Engineer: The target is a DUF2383 domain-containing protein from Hymenobacter: MASTLTDSTARALTDLLNLNRTSTKGYQEAAEEVKSVDLKSQLSQYSQQRAGFAADLERYAQQYGIDASNSNTVESVATDAAAAVHRGWINIKSAITGQDDSAVLEAAETGEATALKGYETALAAQDLPADVKSVLQQQHGKVLEAKNWLTAHKVN

The starting minibinder is: MSRETREKLLKRLRAVSGFYANALLEEVEEIAEGDLSDEEKRERILKVAESTFRDMRDRAEEIIEEL

Modelled complex:
């Protein structure tokens, strides 16, 4: 019998997968909204980074037999990580339309602060395989770097 | 607090509030359209609202500490 994750750990991974899919779209929308060319470039790079994180998590979902085909739905939102997905990036476009660059970056920073909570919840899972834990720690570090970059640049 | 500092703080908090208001409304819409019973939808919506306001408060505290 192949080893499977607990339901709560599988849900946390699915929620992080959906968080990164949503962040991919959210950063793309933020890049379209800002006026600064340098900000557009960096936000586009963060979008590509999150698409890569989602791809990594999708491979682990396939390896552990988790159904990763489902788009994030609120009916599956039962963990702190799932709540972070819905608060962070689910509809950032409505929050940033017509806003100046600093407000767009503030919204993105808020999304990253929420995403960090999702990663920390998933990393607390006791049955997390070591290879998955290592990847989540690396992704968490990159999310923290992005949040710090946004903090440094949102006041301009 | 200077006028300039107050204005910057309010602008930041407006952006944060907009972010969470839109997130909450989207989450509520998805719950309402889903397959849960009406009782389960109501419970989930209240839980989502509570956690959304808590996260918004926590974010505002972080912003205030940066001042």
């Amino acid at each position: 019998m192949a080893s499977t994750l607990t339901d709560s750990t599988a849900r946390a991974l699915t929620d992080l997968l959906n968080l990164n899919r949503t962040s991919t779209k959210g950063y793309q929308e933020a890049a379209e909204e800002v006026k600064s060319v340098d900000l557009k470039s960096q936000l586009s790079q963060y979008s590509q980074q999150r698409a890569g994180f989602a791809a990594d998590l999708e491979r682990y979902a396939q390896q552990y037999g988790i159904d990763a085909s489902n788009s994030n739905t609120v009916e599956s939102v039962a963990t702190d990580a799932a709540a972070a997905v819905h608060r962070g990036w689910i509809n950032i476009k409505s929050a940033i339309t017509g806003q100046d660059d600093s407000a767009v970056l503030e919204a993105a920073e808020t999304g990253e602060a929420t995403a960090l909570k999702g990663y920390e919840t998933a990393l607390a899972a006791q049955d997390l395989p070591a290879d998955v834990k290592s990847v989540l720690q690396q992704q968490h570090g990159k999310v923290l770097e992005a949040k710090n970059w946004l903090t440094a640049h949102k006041v301009n | 607090m200077s006028r300039e500092t107050r204005e910057k703080l309010l602008k930041r908090l407006r952006a944060v509030s907009g972010f969470y208001a839109n997130a909450l409304l989207e989450e509520v819409e998805e719950i309402a359209e889903g397959d849960l019973s009406d009782e389960e939808k109501r419970e989930r919506i209240l839980k989502v609202a509570e956690s959304t306001f808590r996260d918004m408060r926590d974010r505002a505290e972080e912003i205030i500490e940066e001042l």

Analyst: All structures and effects on binding here are computed, not measured.

Engineer: In binder helix 2, Arg44 hydrogen-bonds to the target backbone at Val74, Glu75 and Val77, while Arg59 salt-bridges target Glu106 and Glu109. Tell me whether Arg44Glu/Arg59Asn leaves predicted binding better or worse than the start, our reference.

Analyst: Worse. The binder has no reliable placement. Removing positive charge beside these glutamates is a plausible cause, though neither substitution is isolated.

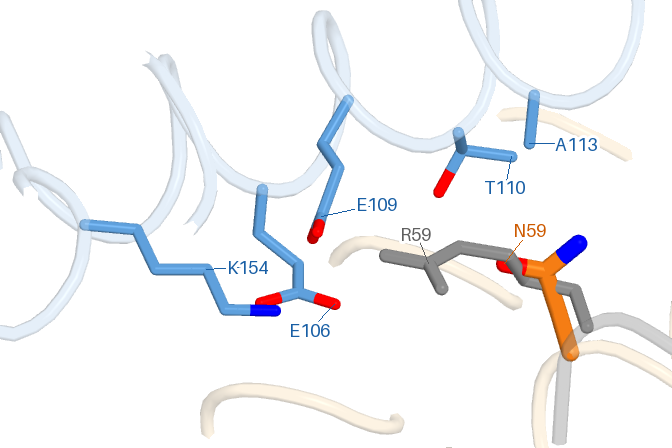
Arg59Asn near target Glu106 and Glu109, with the old side chain gray, the new one orange and target residues blue. Dashes in these pictures mark polar contacts in a single prediction; the text follows the consensus of the predictions, so the two can differ.

Engineer: Binder Tyr20, in helix 1, contacts target Arg87, Thr110 and Thr114; Lys47, in helix 2, has no steady partner. Is Tyr20Gln/Lys47Tyr/Arg59Lys predicted to bind worse than the reference?

Analyst: Yes, worse. The complex is too uncertain to read contacts from, but losing the ring at 20 or the arginine at 59 could contribute.

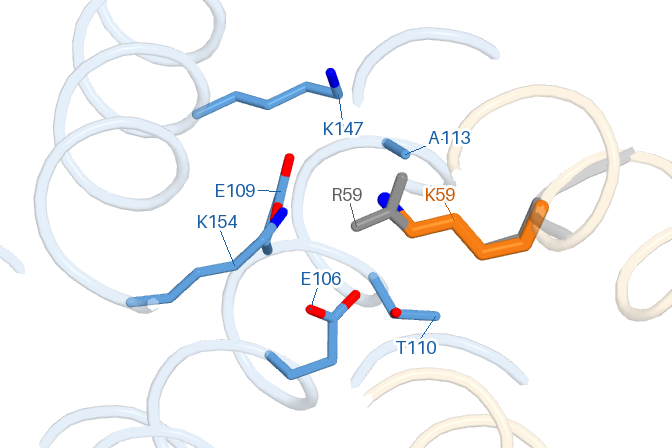
Arg59Lys overlaid on the earlier pose, near target Glu106 and Glu109.

Engineer: Binder Glu27, in helix 1, rests against target His86 and Arg87. Should Glu27Arg be considered a predicted downgrade?

Analyst: No, essentially a lateral move, so the reference stays. Arg27 still meets target Arg87, and the binder shifts. Its Glu30 gains a salt bridge to that arginine while its Tyr20 loses contacts, changes that may cancel.

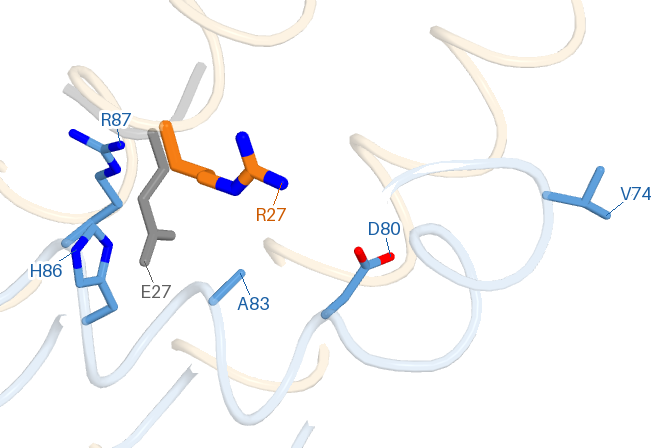
Glu27Arg beside target His86 and Arg87.

Engineer: In binder helix 1, Ala15 touches target Ala103 and Glu106, Ala23 touches Arg87, and Glu30 hydrogen-bonds to the Val74 backbone. Does Ala15Val/Ala23Met/Glu30Met leave modelled binding better or worse?

Analyst: Far better, and this becomes the reference. Val15 also reaches target Ala107, Met23 lies against Arg87, and Met30 only grazes Asn72 and Val77. Larger nonpolar side chains probably fill the interface better, but this variant cannot apportion the credit.

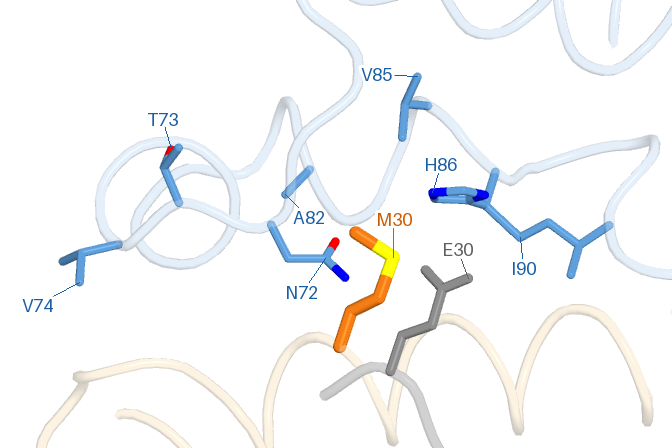
Glu30Met near target Asn72 and Val74.

Engineer: Binder Glu27 touches target Arg87, and Asp55, in helix 2, salt-bridges target Arg87 and Lys117. Is Glu27Asp/Asp55Ser/Arg59Tyr expected to bind worse?

Analyst: Yes, far worse, with no dependable docking. Removing the charges at 55 and 59 likely costs salt bridges to both basic and acidic target patches.

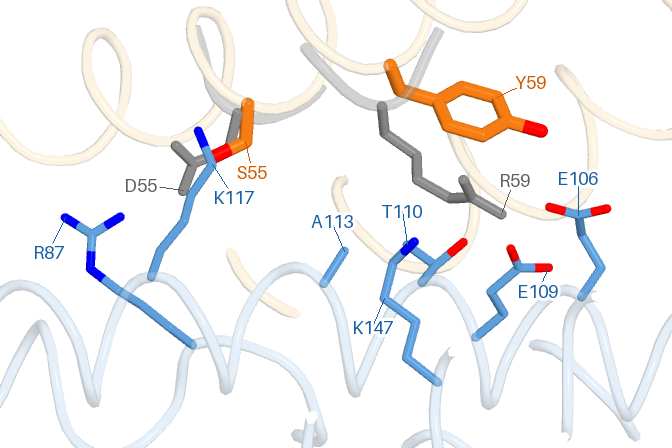
Arg59Tyr and Asp55Ser overlaid on the earlier pose, near target Arg87, Glu106, Glu109 and Lys117.

Engineer: Leu36, in the binder's loop, brushes target Ala78. Would Leu36Arg/Asp55Glu, which also lengthens that bridging acid, count as a predicted downgrade?

Analyst: No, a sideways step, and it is not kept. Arg36 skims target Glu75, and Glu55 touches Lys117 without the salt bridges. Those bridges therefore seem dispensable here.

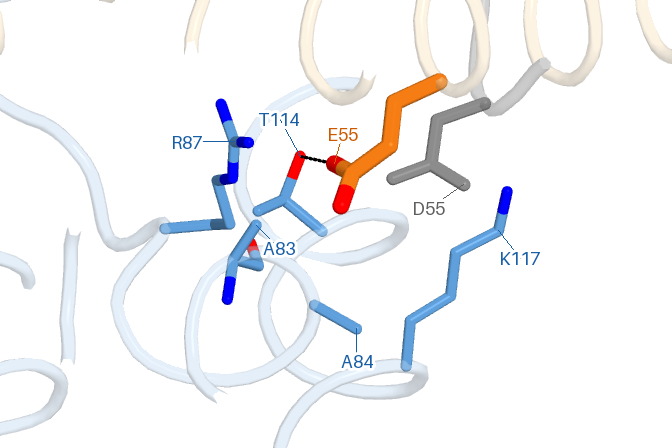
Asp55Glu near target Arg87 and Lys117.

Engineer: Binder Phe19, in helix 1, nestles among target Gly88, Ile92, Ala107, Thr110 and Gly111. Is Phe19Leu/Glu27Gln/Arg59Thr worse in predicted binding?

Analyst: Yes, far worse, and no trustworthy arrangement emerges. Leucine may underfill the space over the target's glycines, but the loss of binder Arg59 could also explain it.

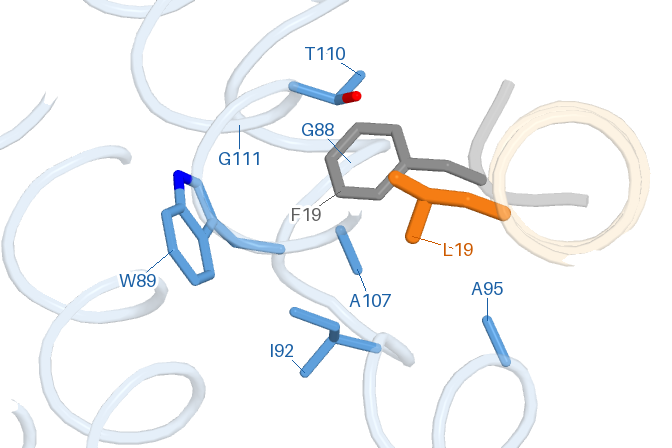
Phe19Leu among target Gly88, Ile92, Thr110 and Gly111.

Engineer: Binder Val16, in helix 1, lightly touches target Glu106 and Thr110; binder Arg44 now just brushes Val77 and Asp80. Tell me whether Val16Leu/Arg44Lys makes computed binding better or worse.

Analyst: Far worse. Leu16 grazes target Thr110, Lys44 hydrogen-bonds to the Ala78 backbone, and binder Asp58 loses its packing against target Lys117. These small changes do not explain so large a drop.

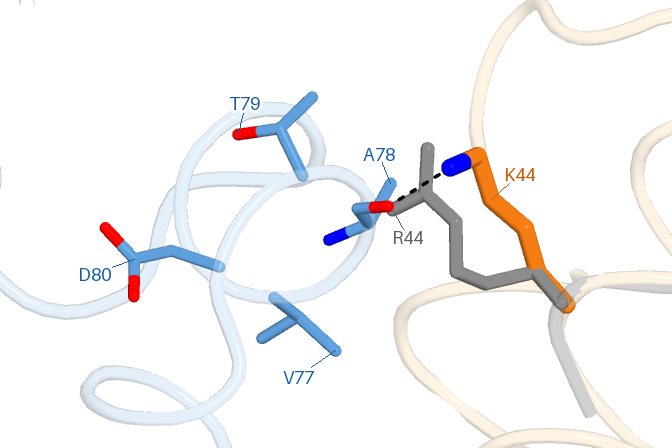
Arg44Lys near target Val77, Ala78 and Asp80.

Engineer: Binder Gly18, in helix 1, has no stable contact. Glu66, late in helix 2, salt-bridges target Lys154 but sits near Glu109. Should we expect Gly18Lys/Glu66Gln to be a downgrade?

Analyst: No, a predicted upgrade, and the new reference. Lys18 packs against target Ala95, and Gln66 hydrogen-bonds to Glu109. The neutral amide probably relieves repulsion between acids, while lysine may also steady the helix.

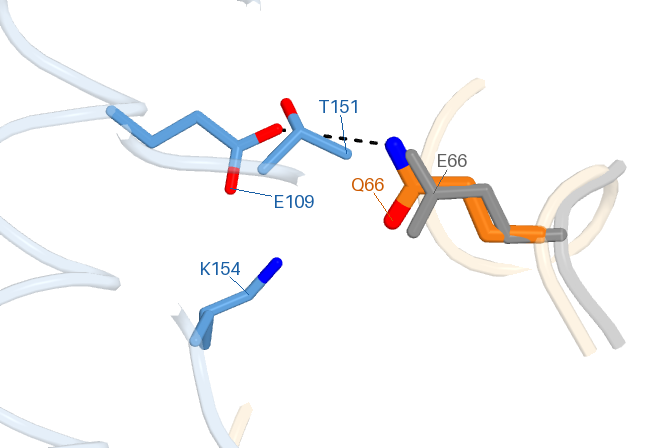
Glu66Gln beside target Glu109, Thr151 and Lys154.

Engineer: Binder Arg12, in helix 1, salt-bridges target Glu106 but lies close to the positive Lys154. Does Arg12Tyr leave predicted binding better or worse?

Analyst: Better, so it joins the reference. Tyr12 lies against target Ser102, Glu106 and Lys154 and hydrogen-bonds to that lysine's backbone. Binder Lys11 and Val15 gain packing too. A closer fit with less repulsion apparently outweighs the lost salt bridge.

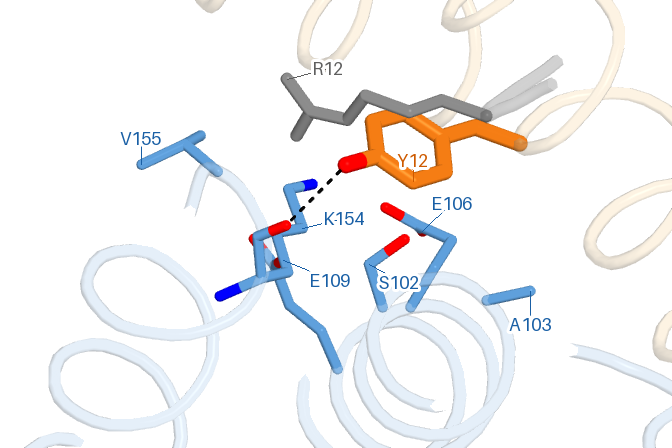
Arg12Tyr beside target Ser102, Glu106 and Lys154.

Engineer: Besides bridging target Glu106 and Glu109, binder Arg59 hydrogen-bonds to Thr110. Is Arg59Tyr alone modelled as binding worse?

Analyst: Yes, worse. Tyr59 hydrogen-bonds to both glutamates and reaches target Ala113, while binder Asp58 loses its bridge to Lys117. Neutral hydrogen bonds seem a poor replacement for charge pairing here.

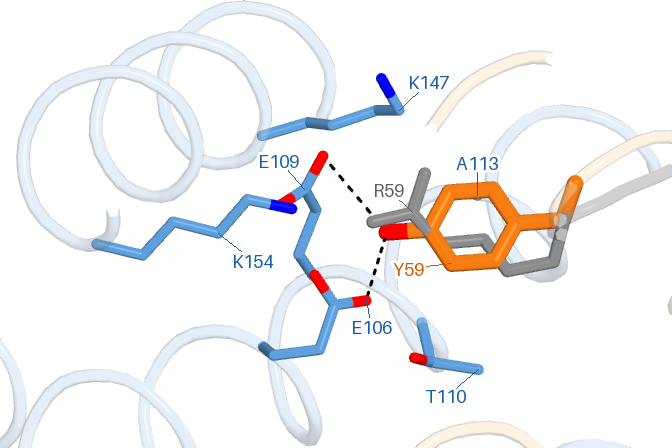
Arg59Tyr near target Glu106, Glu109 and Ala113.

Engineer: We would like to know whether Arg59Lys, with the same charge facing those glutamates, is a predicted downgrade.

Analyst: Yes, a downgrade. Lys59 keeps both salt bridges but loses the hydrogen bond to target Thr110 and the packing against Glu109. Arginine's broad, flat guanidinium group appears to supply more than charge.

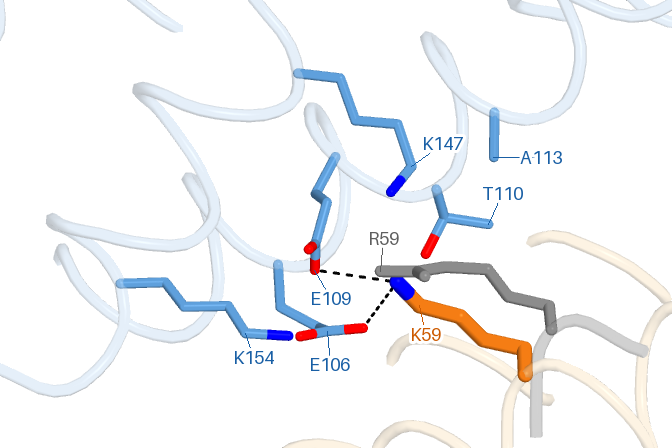
Arg59Lys near target Glu106, Glu109 and Thr110.

Engineer: In binder helix 1, Lys11 salt-bridges target Asp100, and Tyr20 rests on Thr110 and Thr114. Ser51, in helix 2, skims target Ala81. Tell me whether Lys11His/Tyr20Leu/Ser51Val leaves expected binding better or worse.

Analyst: Far worse. The binder's position becomes uncertain. Losing the salt bridge or the aromatic packing may be responsible, but the effects cannot be separated.

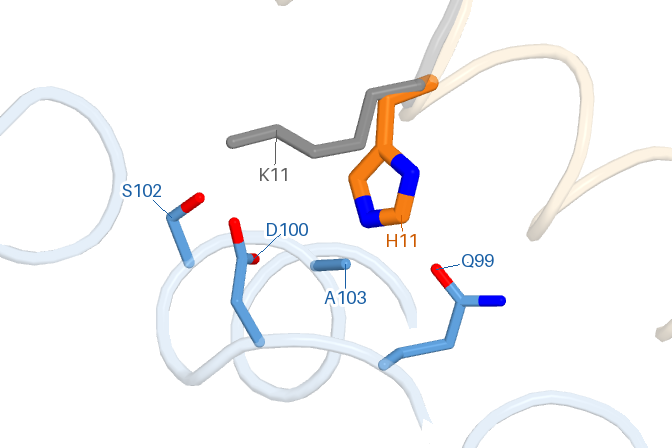
Lys11His overlaid on the earlier pose, near target Asp100 and Ser102.

Engineer: Binder Lys47 still lacks a steady partner, and Arg59 still faces the target's glutamates. Is Lys47Trp/Arg59Phe predicted to bind worse?

Analyst: Yes, far worse, without a credible bound arrangement. Phenylalanine offers those acids neither charge nor hydrogen bonds, a likely cause, although Trp47 may contribute.

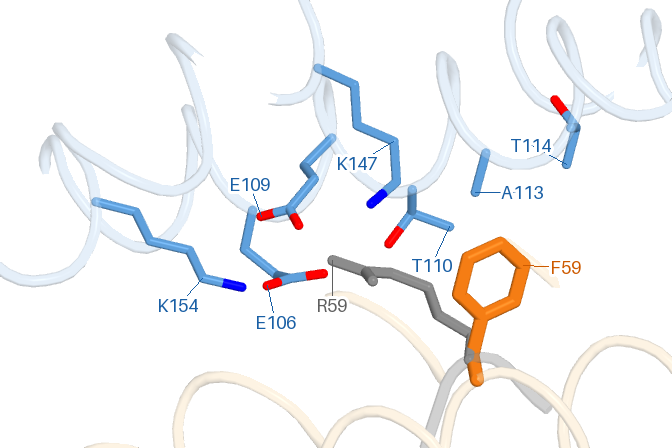
Arg59Phe overlaid on the earlier pose, near target Glu106 and Glu109.

Engineer: Binder Met30 now touches target Arg87, and Arg44 hydrogen-bonds to the target backbone at Ala78. Should Met30Tyr/Arg44Lys/Arg59Ile be considered a computed downgrade?

Analyst: Yes, a large one, and the docking is unresolved. Isoleucine cannot reproduce arginine's polar contacts, which may explain part of it. Lys44 also appears in an earlier losing variant, but never alone.

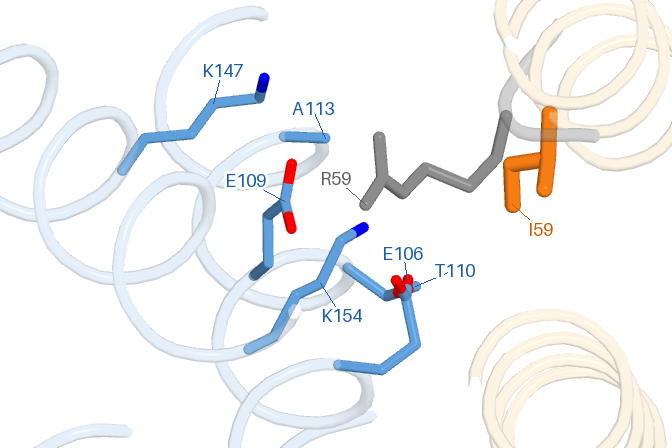
Arg59Ile overlaid on the earlier pose, near target Glu106, Glu109 and Thr110.

Engineer: Binder Glu26, in helix 1, leans on target Arg87, and binder Asp55 salt-bridges Lys117. Does Glu26Met/Asp55Glu leave modelled binding better or worse?

Analyst: Neither; it looks about equal, and the reference stands. Met26 adds target Ile90, while Glu55 keeps the bridge and hydrogen-bonds to Thr114. The extra contacts bring no clear gain, perhaps because ordering flexible side chains has a cost.

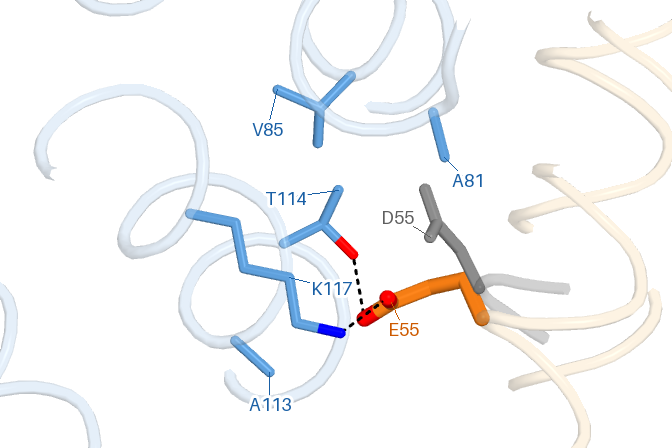
Asp55Glu near target Ala81, Thr114 and Lys117.

Engineer: Binder Gln66 hydrogen-bonds to target Lys154 and Glu109, sharing that acid with binder Arg59. Is Arg59Tyr/Gln66Glu expected to bind worse?

Analyst: Yes, far worse. Tyr59 again hydrogen-bonds to target Glu106 and Glu109, and Glu66 bridges Lys154 but sits near both acids. The drop exceeds that for Arg59Tyr alone, suggesting that negative charge at 66 is unfavorable.

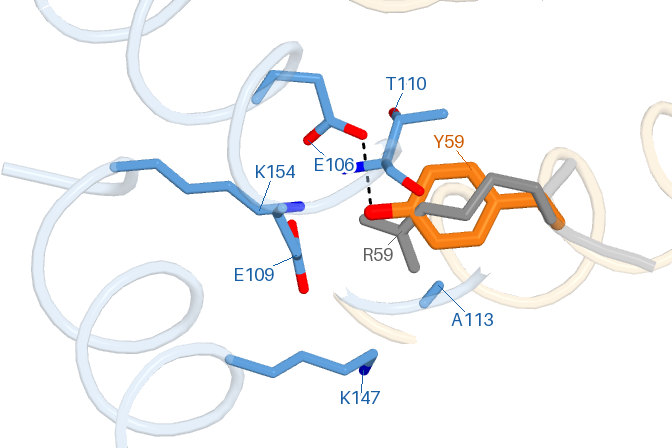
Arg59Tyr beside target Glu106, Glu109 and Thr110.

Engineer: Binder Met30 rests against target Arg87. Would restoring the starting residue with Met30Glu be a predicted downgrade?

Analyst: No, essentially a lateral move, so Met30 stays. Glu30 makes no lasting contact. This hints that the earlier large gain owes more to Val15, Met23 or both, though the surrounding design has since changed.

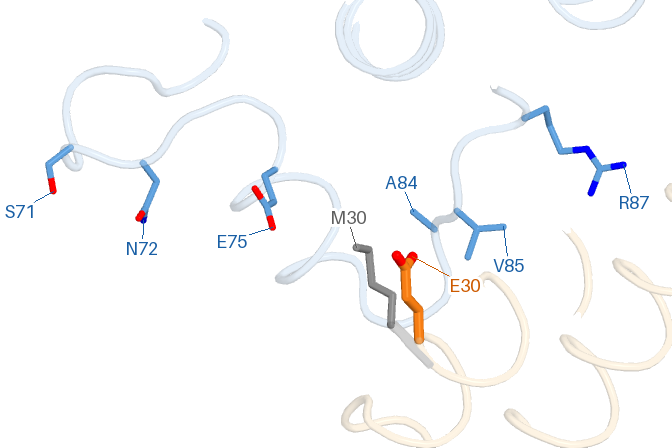
Met30Glu near target Asn72, Glu75 and Arg87.

Engineer: Which design is best overall?

Analyst: The one carrying Arg12Tyr/Ala15Val/Gly18Lys/Ala23Met/Glu30Met/Glu66Gln, predicted to bind far better than the start, with a confidently modelled interface: MSRETREKLLKYLRVVSKFYANMLLEEVEMIAEGDLSDEEKRERILKVAESTFRDMRDRAEEIIEQL

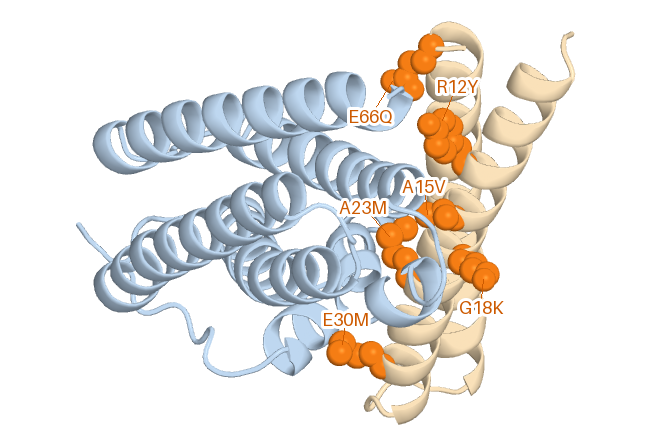
The final complex, with the target pale blue, the binder pale orange and the substituted side chains as orange spheres.

Engineer: What does this target want from a binder?

Analyst: The predictions favor aromatic and nonpolar packing along binder helix 1: Tyr12 against target Glu106 and Lys154, Val15 against Ala103 and Ala107, Phe19 over Gly88 and Gly111, Tyr20 on Thr110 and Thr114, and Met23 beside Arg87. Of these, only Tyr12 is supported by a single substitution. Binder Lys11 and Lys18 add contacts with target Asp100 and Ala95.

On helix 2, they favor arginine at 59, engaging target Glu106, Glu109 and Thr110, and a neutral amide at 66. Binder positions 26, 27, 30, 36 and 55 appear more tolerant. The predictions argue against an acid at 66 and, above all, against replacing Arg59: every variant without it fares worse, even with lysine in its place.